The target is the ATPase component of an ABC-type hemin transport system from Tistrella.

Target sequence: MLSLTRVTCRRGGRTLVDEADLDIQPGRLVAILGCNGAGKSTLLGLATGAIRPDGGRVALDGVSLERIPAGKLALRRAVMGQADMLGFAFTAAEVVALGRAPFRGIATPDEDAVAIRQAMADTGIGPLADRIVTRLSGGERRRVQLARTLAQAAGCRAEPGTRALLLDEPNAALDIARQRDLARVMRQAADGGLAVAAVLHDPDLAAAVADEVVLMRAGRILDRGAPARVLTAAALDAVYDVTAHVVLDGTTGRPRIGFSWL

Starting minibinder sequence: MKKLKIIITEEELIKASEFFDLEELGLEFKILSEEKNRYVADFTPEEHKDIKKKMLEALEEAGKKGDLNAAMEAPSYLKL

Folding the sequences together gives this model.
């Protein structure tokens, strides 16, 4: 599993994340929620190893990330950041294939081909394979980035252990149907054995897909656990400063969340 | 043959150069406007294919070393 133990991050005299504890287990999906500035992207950056903690420890299967070379870490965890990085005239297929770069010389060509095909199928970009990514919509480019990330997260037989998928606002700028498609992809990744963590904007979406939610405010984890326990109207009001309405879905037993907009 | 053009700022040129040897990629930027801080590179469609191939190779090497996410920012500065 990927674990954070009392992790602290400071920048310019400000504490951005303050003694955070979090476990991201194989087969589980963790949703990280909170307002902008709550520390969500920083917490994810610490979990990926992109940000070095000022206190505490981040470990993958008990080994501190500081002791894992970047090339070895890339075999075991894949990251989809916020930024749209597809500003060059590659085809969608070429971008997805870059997700297999860490495995060159380690995975077989058949493993690479399967990982790429499955990632493109899961994200629905197969019809876009030959399209130039600079000619795709923002939502289509997000799906190509997700497919690249999934191709990396698929791993290989030669490298057993936890495989982590870490997503920073993967549903940004997507319409409702594409957000539903993304939710299904994230759930399928976790059900397939990946350790999944995602920074999400929408508590209702998080309630639908996550095994565990993490509520953040002012750099601290206020609560974490099952969505039905954590996502109460009071907790959401305290975090988002908006009146929330929470009911349990009669079919799934998961919370459904709406806000009073006036 | 029609040439393709890209126009970038000095900041974009500097940032792309942090990750790529632009000359090795076959990109030669010349000053378009000192006043507006703009640079231009011209290339044929054939040169564009070669640049693309070399850039994919550089990104694959970065990926093998675990640097792919950081290296993926650099192509966006070139606007190819």
């Amino acid at each position: 599993m990927l674990s954070l133990t009392r992790v602290t991050c400071r920048r310019g005299g400000r504490t951005l994340v303050d003694e955070a504890d979090l476990d991201i287990q194989p087969g589980r999906l963790v949703a990280i929620l909170g307002c902008n500035g709550a520390g969500k992207s920083t917490l994810l950056g610490l979990a990926t190893g992109a940000i070095r903690p000022d206190g505490g420890r981040v470990a993958l299967d008990g080994v501190s990330l500081e002791r894992i070379p970047a090339g070895k870490l890339a075999l075991r965890r894949a990251v989809m950041g916020q930024a749209d990085m597809l500003g060059f005239a590659f085809t969608a297929a070429e971008v997805v294939a870059l997700g297999r770069a860490p495995f060159r010389g380690i995975a077989t060509p058949d493993e690479d081909a399967v990982a790429i095909r499955q990632a493109m199928a899961d994200t629905g970009i197969g019809p876009l394979a030959d399209r130039i990514v600079t000619r795709l919509s923002g939502g289509e480019r997000r799906r190509v980035q997700l497919a690249r990330t999934l191709a990396q997260a698929a791993g290989c037989r030669a490298e057993p252990g936890t495989r982590a998928l870490l997503l920073d606002e993967p549903n940004a700028a997507l319409d409702i149907a594409r957000q539903r498609d993304l939710a299904r992809v994230m759930r399928q990744a976790a059900d397939g054995g990946l350790a999944v963590a995602a920074v999400l904007h929408d508590p209702d979406l998080a309630a639908a897909v996550a095994d565990e939610v993490v509520l953040m405010r002012a750099g601290r984890i206020l609560d974490r656990g099952a969505p039905a326990r954590v996502l109460t109207a009071a907790a959401l009001d305290a975090v988002y400063d908006v009146t929330a309405h929470v009911v349990l879905d009669g079919t799934t037993g998961r919370p459904r969340i709406g806000f009073s907009w006036l | 043959m029609k040439k393709l053009k890209i126009i970038i700022t000095e900041e974009e040129l500097i940032k792309a150069s942090e990750f790529f040897d632009l000359e090795e990629l076959g990109l030669e930027f010349k000053i378009l406007s000192e006043e507006k801080n703009r640079y231009v590179a011209d290339f044929t469609p054939e040169e564009h294919k070669d640049i693309k191939k070399k850039m994919l190779e550089a990104l694959e090497e970065a990926g093998k070393k675990g640097d792919l996410n950081a290296a993926m920012e650099a192509p966006s500065y070139l606007k190819l």

Every structure and effect reported here comes from a computed model of the interface, not from measurement.

Q: The starting design is the first template, meaning the best design so far. Would the binder be expected to bind better or worse after the edit K2D?

A: Neither; predicted binding is similar, so the template stays. Binder position 2 lies in a loop and makes no lasting target contact as lysine or aspartate, which probably explains why reversing its charge matters little.

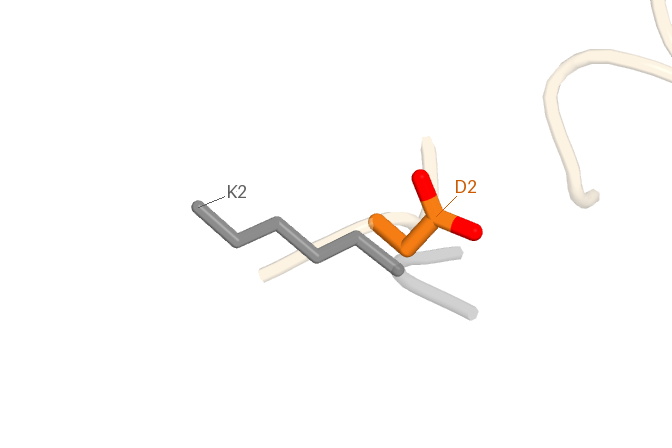
Close-up of K2D, with the old side chain gray and the new one orange; target residues, blue in other close-ups, are too distant to appear. These views use one predicted model apiece and draw its polar contacts as dashes; the discussion ignores those that don't recur across predictions.

Q: Is the binder predicted to attach better after L68Q+K79T?

A: No, it is predicted to attach less well. In the template, L68 on helix 3 rests against target L98, while loop residue K79 only grazes target G87. The mutant cannot be placed reliably on the target, so its contacts are unknown. A polar glutamine may spoil the nonpolar pairing of the leucines, but neither edit is tested alone.

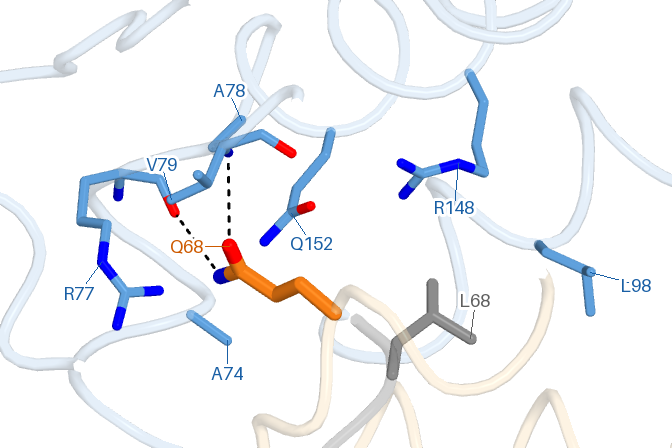
L68Q, with target residues including V79, L98 and R148.

Q: In predicted binding, is M72D an improvement or a regression from the template?

A: A regression. Binder M72, on helix 3, nestles against target M85 and L98. The mutant has no dependable modelled position, but a short, charged aspartate would plausibly lose that packing and be costly to bury between nonpolar side chains.

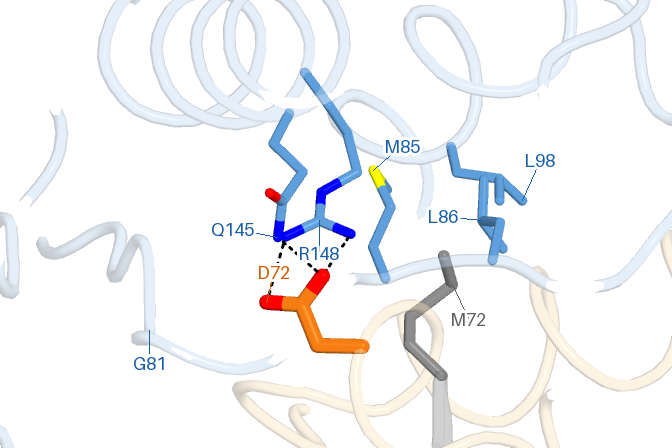
M72D, with target residues including M85, L86, L98 and R148.

Q: Does L59V+E73S reduce the binder's hold on the target?

A: Yes, the predicted hold is reduced. Binder L59, on helix 2, contacts target F90 and L98, whereas E73 on helix 3 just brushes target M85. How the mutant docks is uncertain. Valine is shorter than leucine and less suited to a helix, so it may fill this site poorly, though the serine could also contribute.

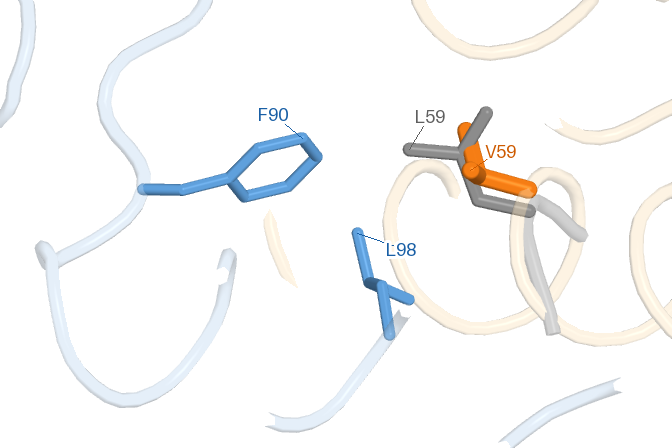
L59V beside target F90 and L98.

Q: Does binding survive N69L+K79Q intact?

A: Yes, predicted binding is about the same, and the template is unchanged. Binder N69, on helix 3, hydrogen-bonds to the backbone of target V79. Leucine gives up that bond and instead lies against target V79 and M85, while binder Q79 settles onto target G87. Elsewhere, binder K52 gains contact with target A89, and binder M72 trades target L98 for R148. The new packing may offset the lost interactions.

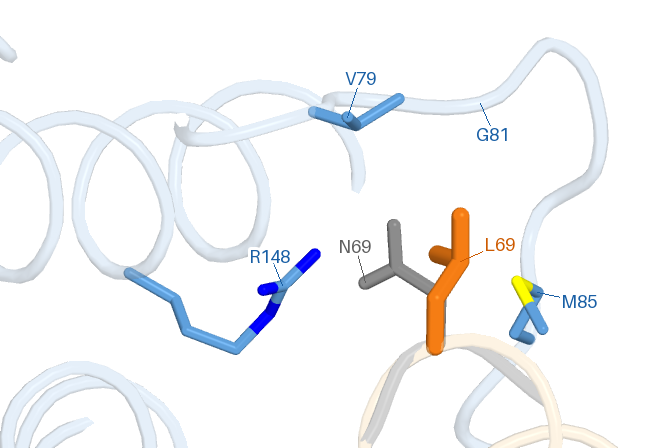
N69L with target V79, G81, M85 and R148.

Q: Compare the F19K mutant with the template: which is predicted to bind more tightly?

A: Neither; they look equivalent, and the template stays. Binder position 19, on helix 1, has no persistent target contact with either side chain. Binder L68, N69 and M72 all pick up contacts with target R148, but these bring no evident benefit.

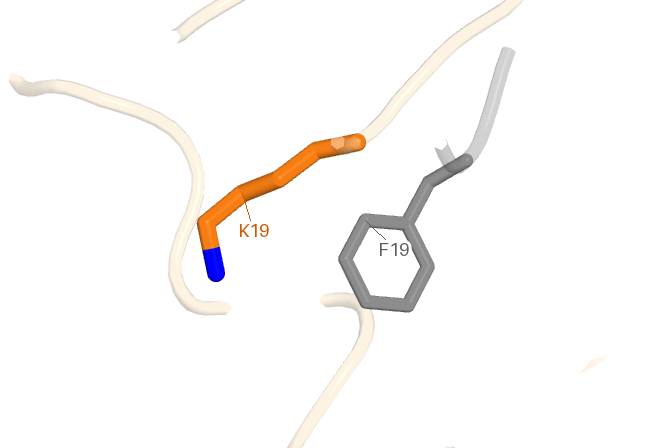
F19K, with no target residue near enough to be drawn.

Q: Would the binder bind better or worse after G63P+K79N?

A: Worse, according to the prediction. Binder G63, in helix 2, lightly touches target P102 and A101, and binder K79 skims target G87. No trustworthy complex emerges for the mutant. Proline lacks the backbone NH used in helical hydrogen bonding and may distort helix 2, although its effect cannot be separated from that of K79N.

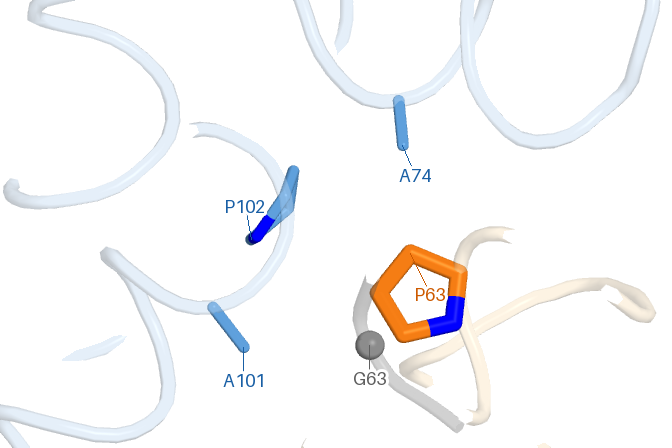
G63P with target A74, A101 and P102.

Q: After L56K+L68H, does the binder attach better than before?

A: No, its predicted attachment is far worse. Binder L56, on helix 2, lies against target F90, E94 and L98, and binder L68 also meets that L98. The mutant's placement is unresolved. Although lysine could in principle pair with target E94, replacing both leucines with charged or polar residues probably strips too much from this hydrophobic patch. Each edit's share is unknown.

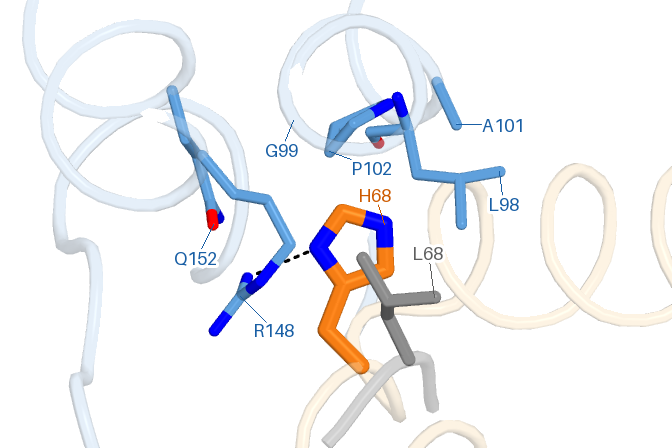
L68H, with target residues including L98, P102 and R148.

Q: Is K64W an improvement or a regression in expected binding?

A: A regression. Binder K64, on helix 2, makes only glancing contact with target G71, A101, P102 and R104, and the mutant has no clear docking arrangement. Such light contacts do not explain the loss, though tryptophan may be too bulky here.

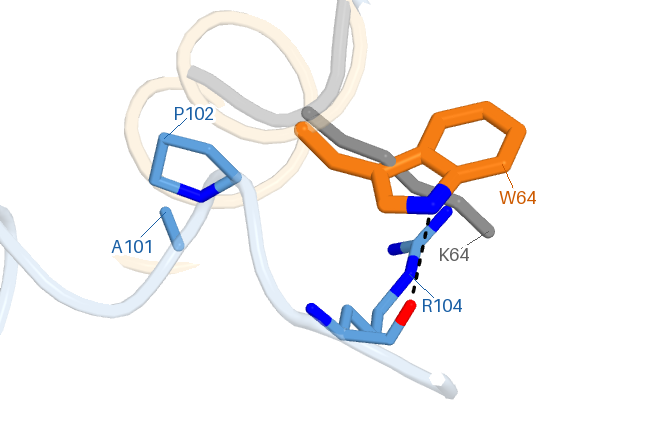
K64W near target A101, P102 and R104.

Q: Does M72S loosen the binder's hold?

A: Yes, the computed hold is weaker. Serine at binder position 72 still touches target M85 but lacks methionine's contact with target L98. Since this uncharged replacement also does worse, the earlier aspartate result probably involves more than charge: the site seems to favor a long nonpolar side chain.

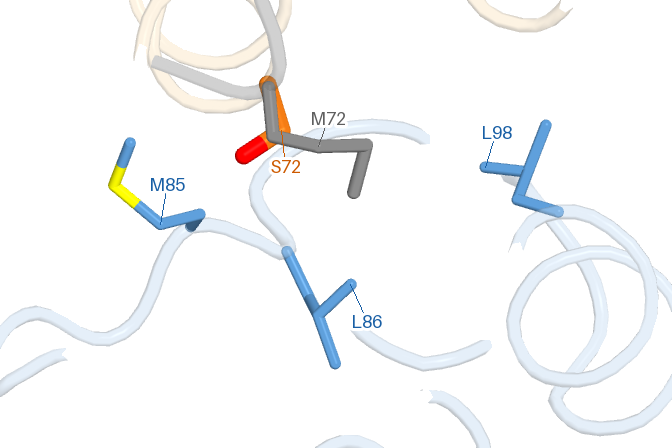
M72S with target M85, L86 and L98.

Q: Does binding come through N69V+L80D intact?

A: No, it is predicted to weaken. The template's N69 bonds to the backbone of target V79, while its terminal L80 has no stable target contact. The mutant's contacts cannot be read with confidence. Losing the hydrogen bond is an incomplete explanation, because the mutant containing N69L tolerates that. Valine's branching near the backbone may suit helix 3 poorly, or the new charge at position 80 may be unfavorable.

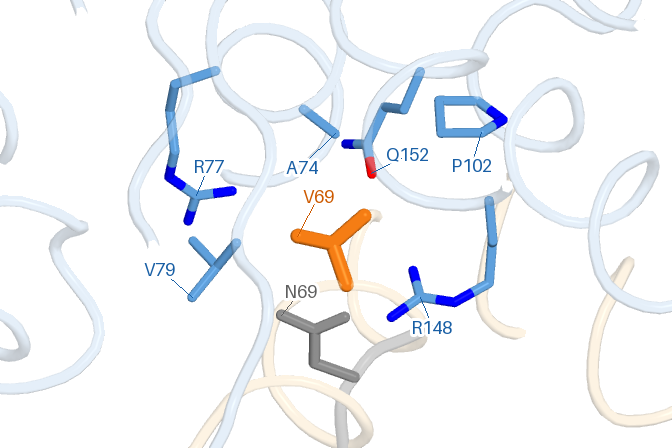
N69V, with target residues including A74, V79 and R148.

Q: Which is expected to bind more tightly, M72F+E73V or the template?

A: The template. Its M72 fits against target M85 and L98, with its E73 at the fringe of M85, whereas the mutant finds no convincing fit. Phenylalanine is nonpolar but broader and stiffer than methionine, so shape may matter as well as hydrophobicity. The valine could also be responsible, perhaps by destabilizing helix 3.

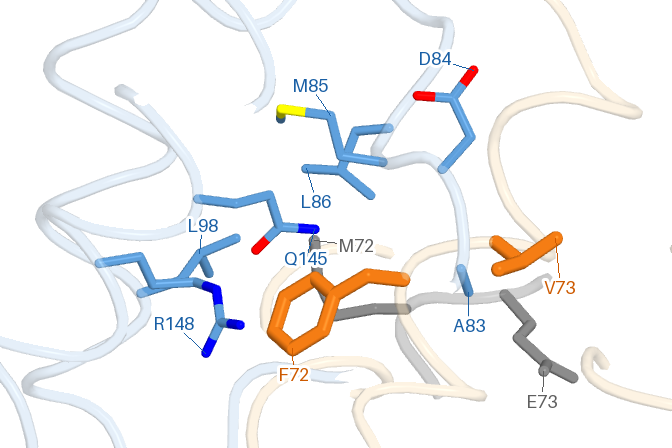
M72F+E73V, with target residues including D84, M85, L98 and R148.

Q: Would the binder bind better or worse after P75A?

A: Better, in the prediction, and this mutant becomes the template. Binder P75, in helix 3, grazes target G87 and F88; alanine grazes only F88. The added contacts appear earlier in the helix, where binder N69 meets target M85 and binder M72 meets target R148. Removing proline may let the helix form more regularly and seat those side chains better.

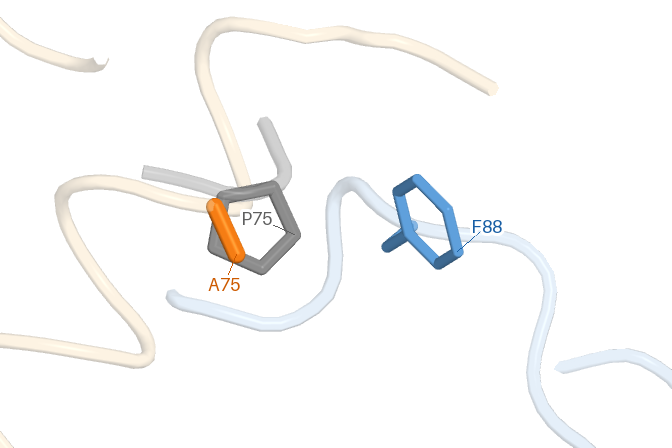
P75A beside target F88.

Q: With P75A in the template, does the binder attach better after F19K+H48F?

A: Yes, it is predicted to attach better, and both edits are kept. Binder H48, on helix 2, has no consistent target contact, but F48 rests against target F88, an aromatic partner suited to its nonpolar ring. Binder position 19 still makes no lasting contact. Elsewhere, binder E60 gains packing against target A101, binder L80 shifts from target F88 to A89, and binder K52 loses a hydrogen bond to the backbone of target A89. Since F19K alone makes little difference on the earlier template, H48F is the likelier source of the gain.

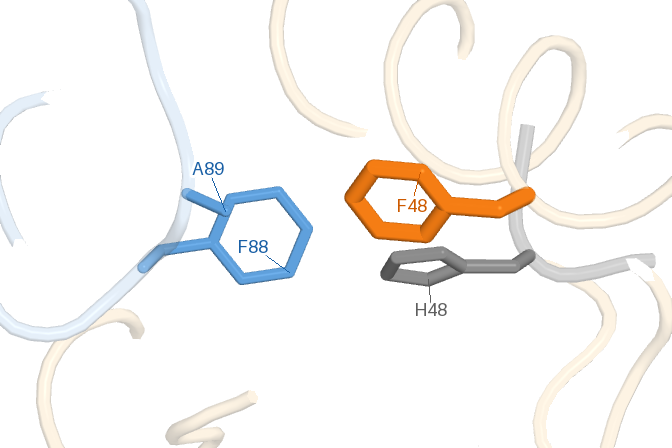
H48F with target F88 and A89.

The best design overall carries F19K+H48F+P75A and is predicted to bind far better than the start, with a confidently modelled interface.

Final sequence: MKKLKIIITEEELIKASEKFDLEELGLEFKILSEEKNRYVADFTPEEFKDIKKKMLEALEEAGKKGDLNAAMEAASYLKL

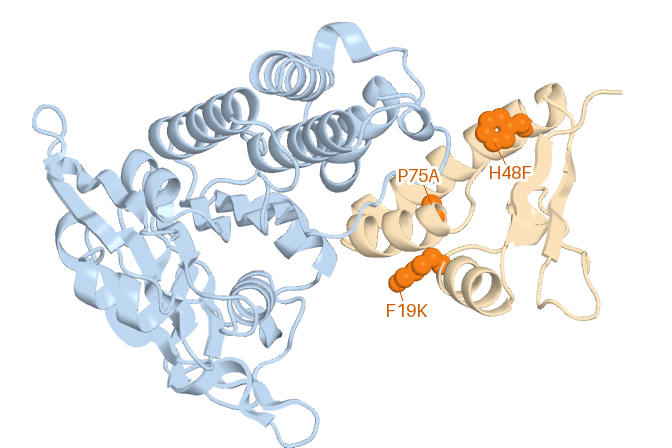
The whole final complex, with the target pale blue, the binder pale orange and the side chains changed by F19K+H48F+P75A as orange spheres.

The predictions favor a binder that covers the target's hydrophobic M85, F88, F90 and L98 using helices 2 and 3. On the binder, that means nonpolar M55, L56, L59 and L68, a long, flexible methionine at 72, probably an aromatic ring at 48, and alanine rather than proline at 75. Polar contacts surround this core: binder K52 and E60 form salt bridges with target E94 and R104 respectively, and the backbone of binder K65 bonds to that of target G71. Binder N69 hydrogen-bonds to target V79 and R148, though leucine appears tolerable there.

The predictions disfavor small polar or charged residues at binder position 72 and tryptophan at 64. Less certainly, because the evidence comes from paired edits, they also argue against polar replacements at 56 and 68, valine at 59 or 69, phenylalanine at 72, and proline at 63.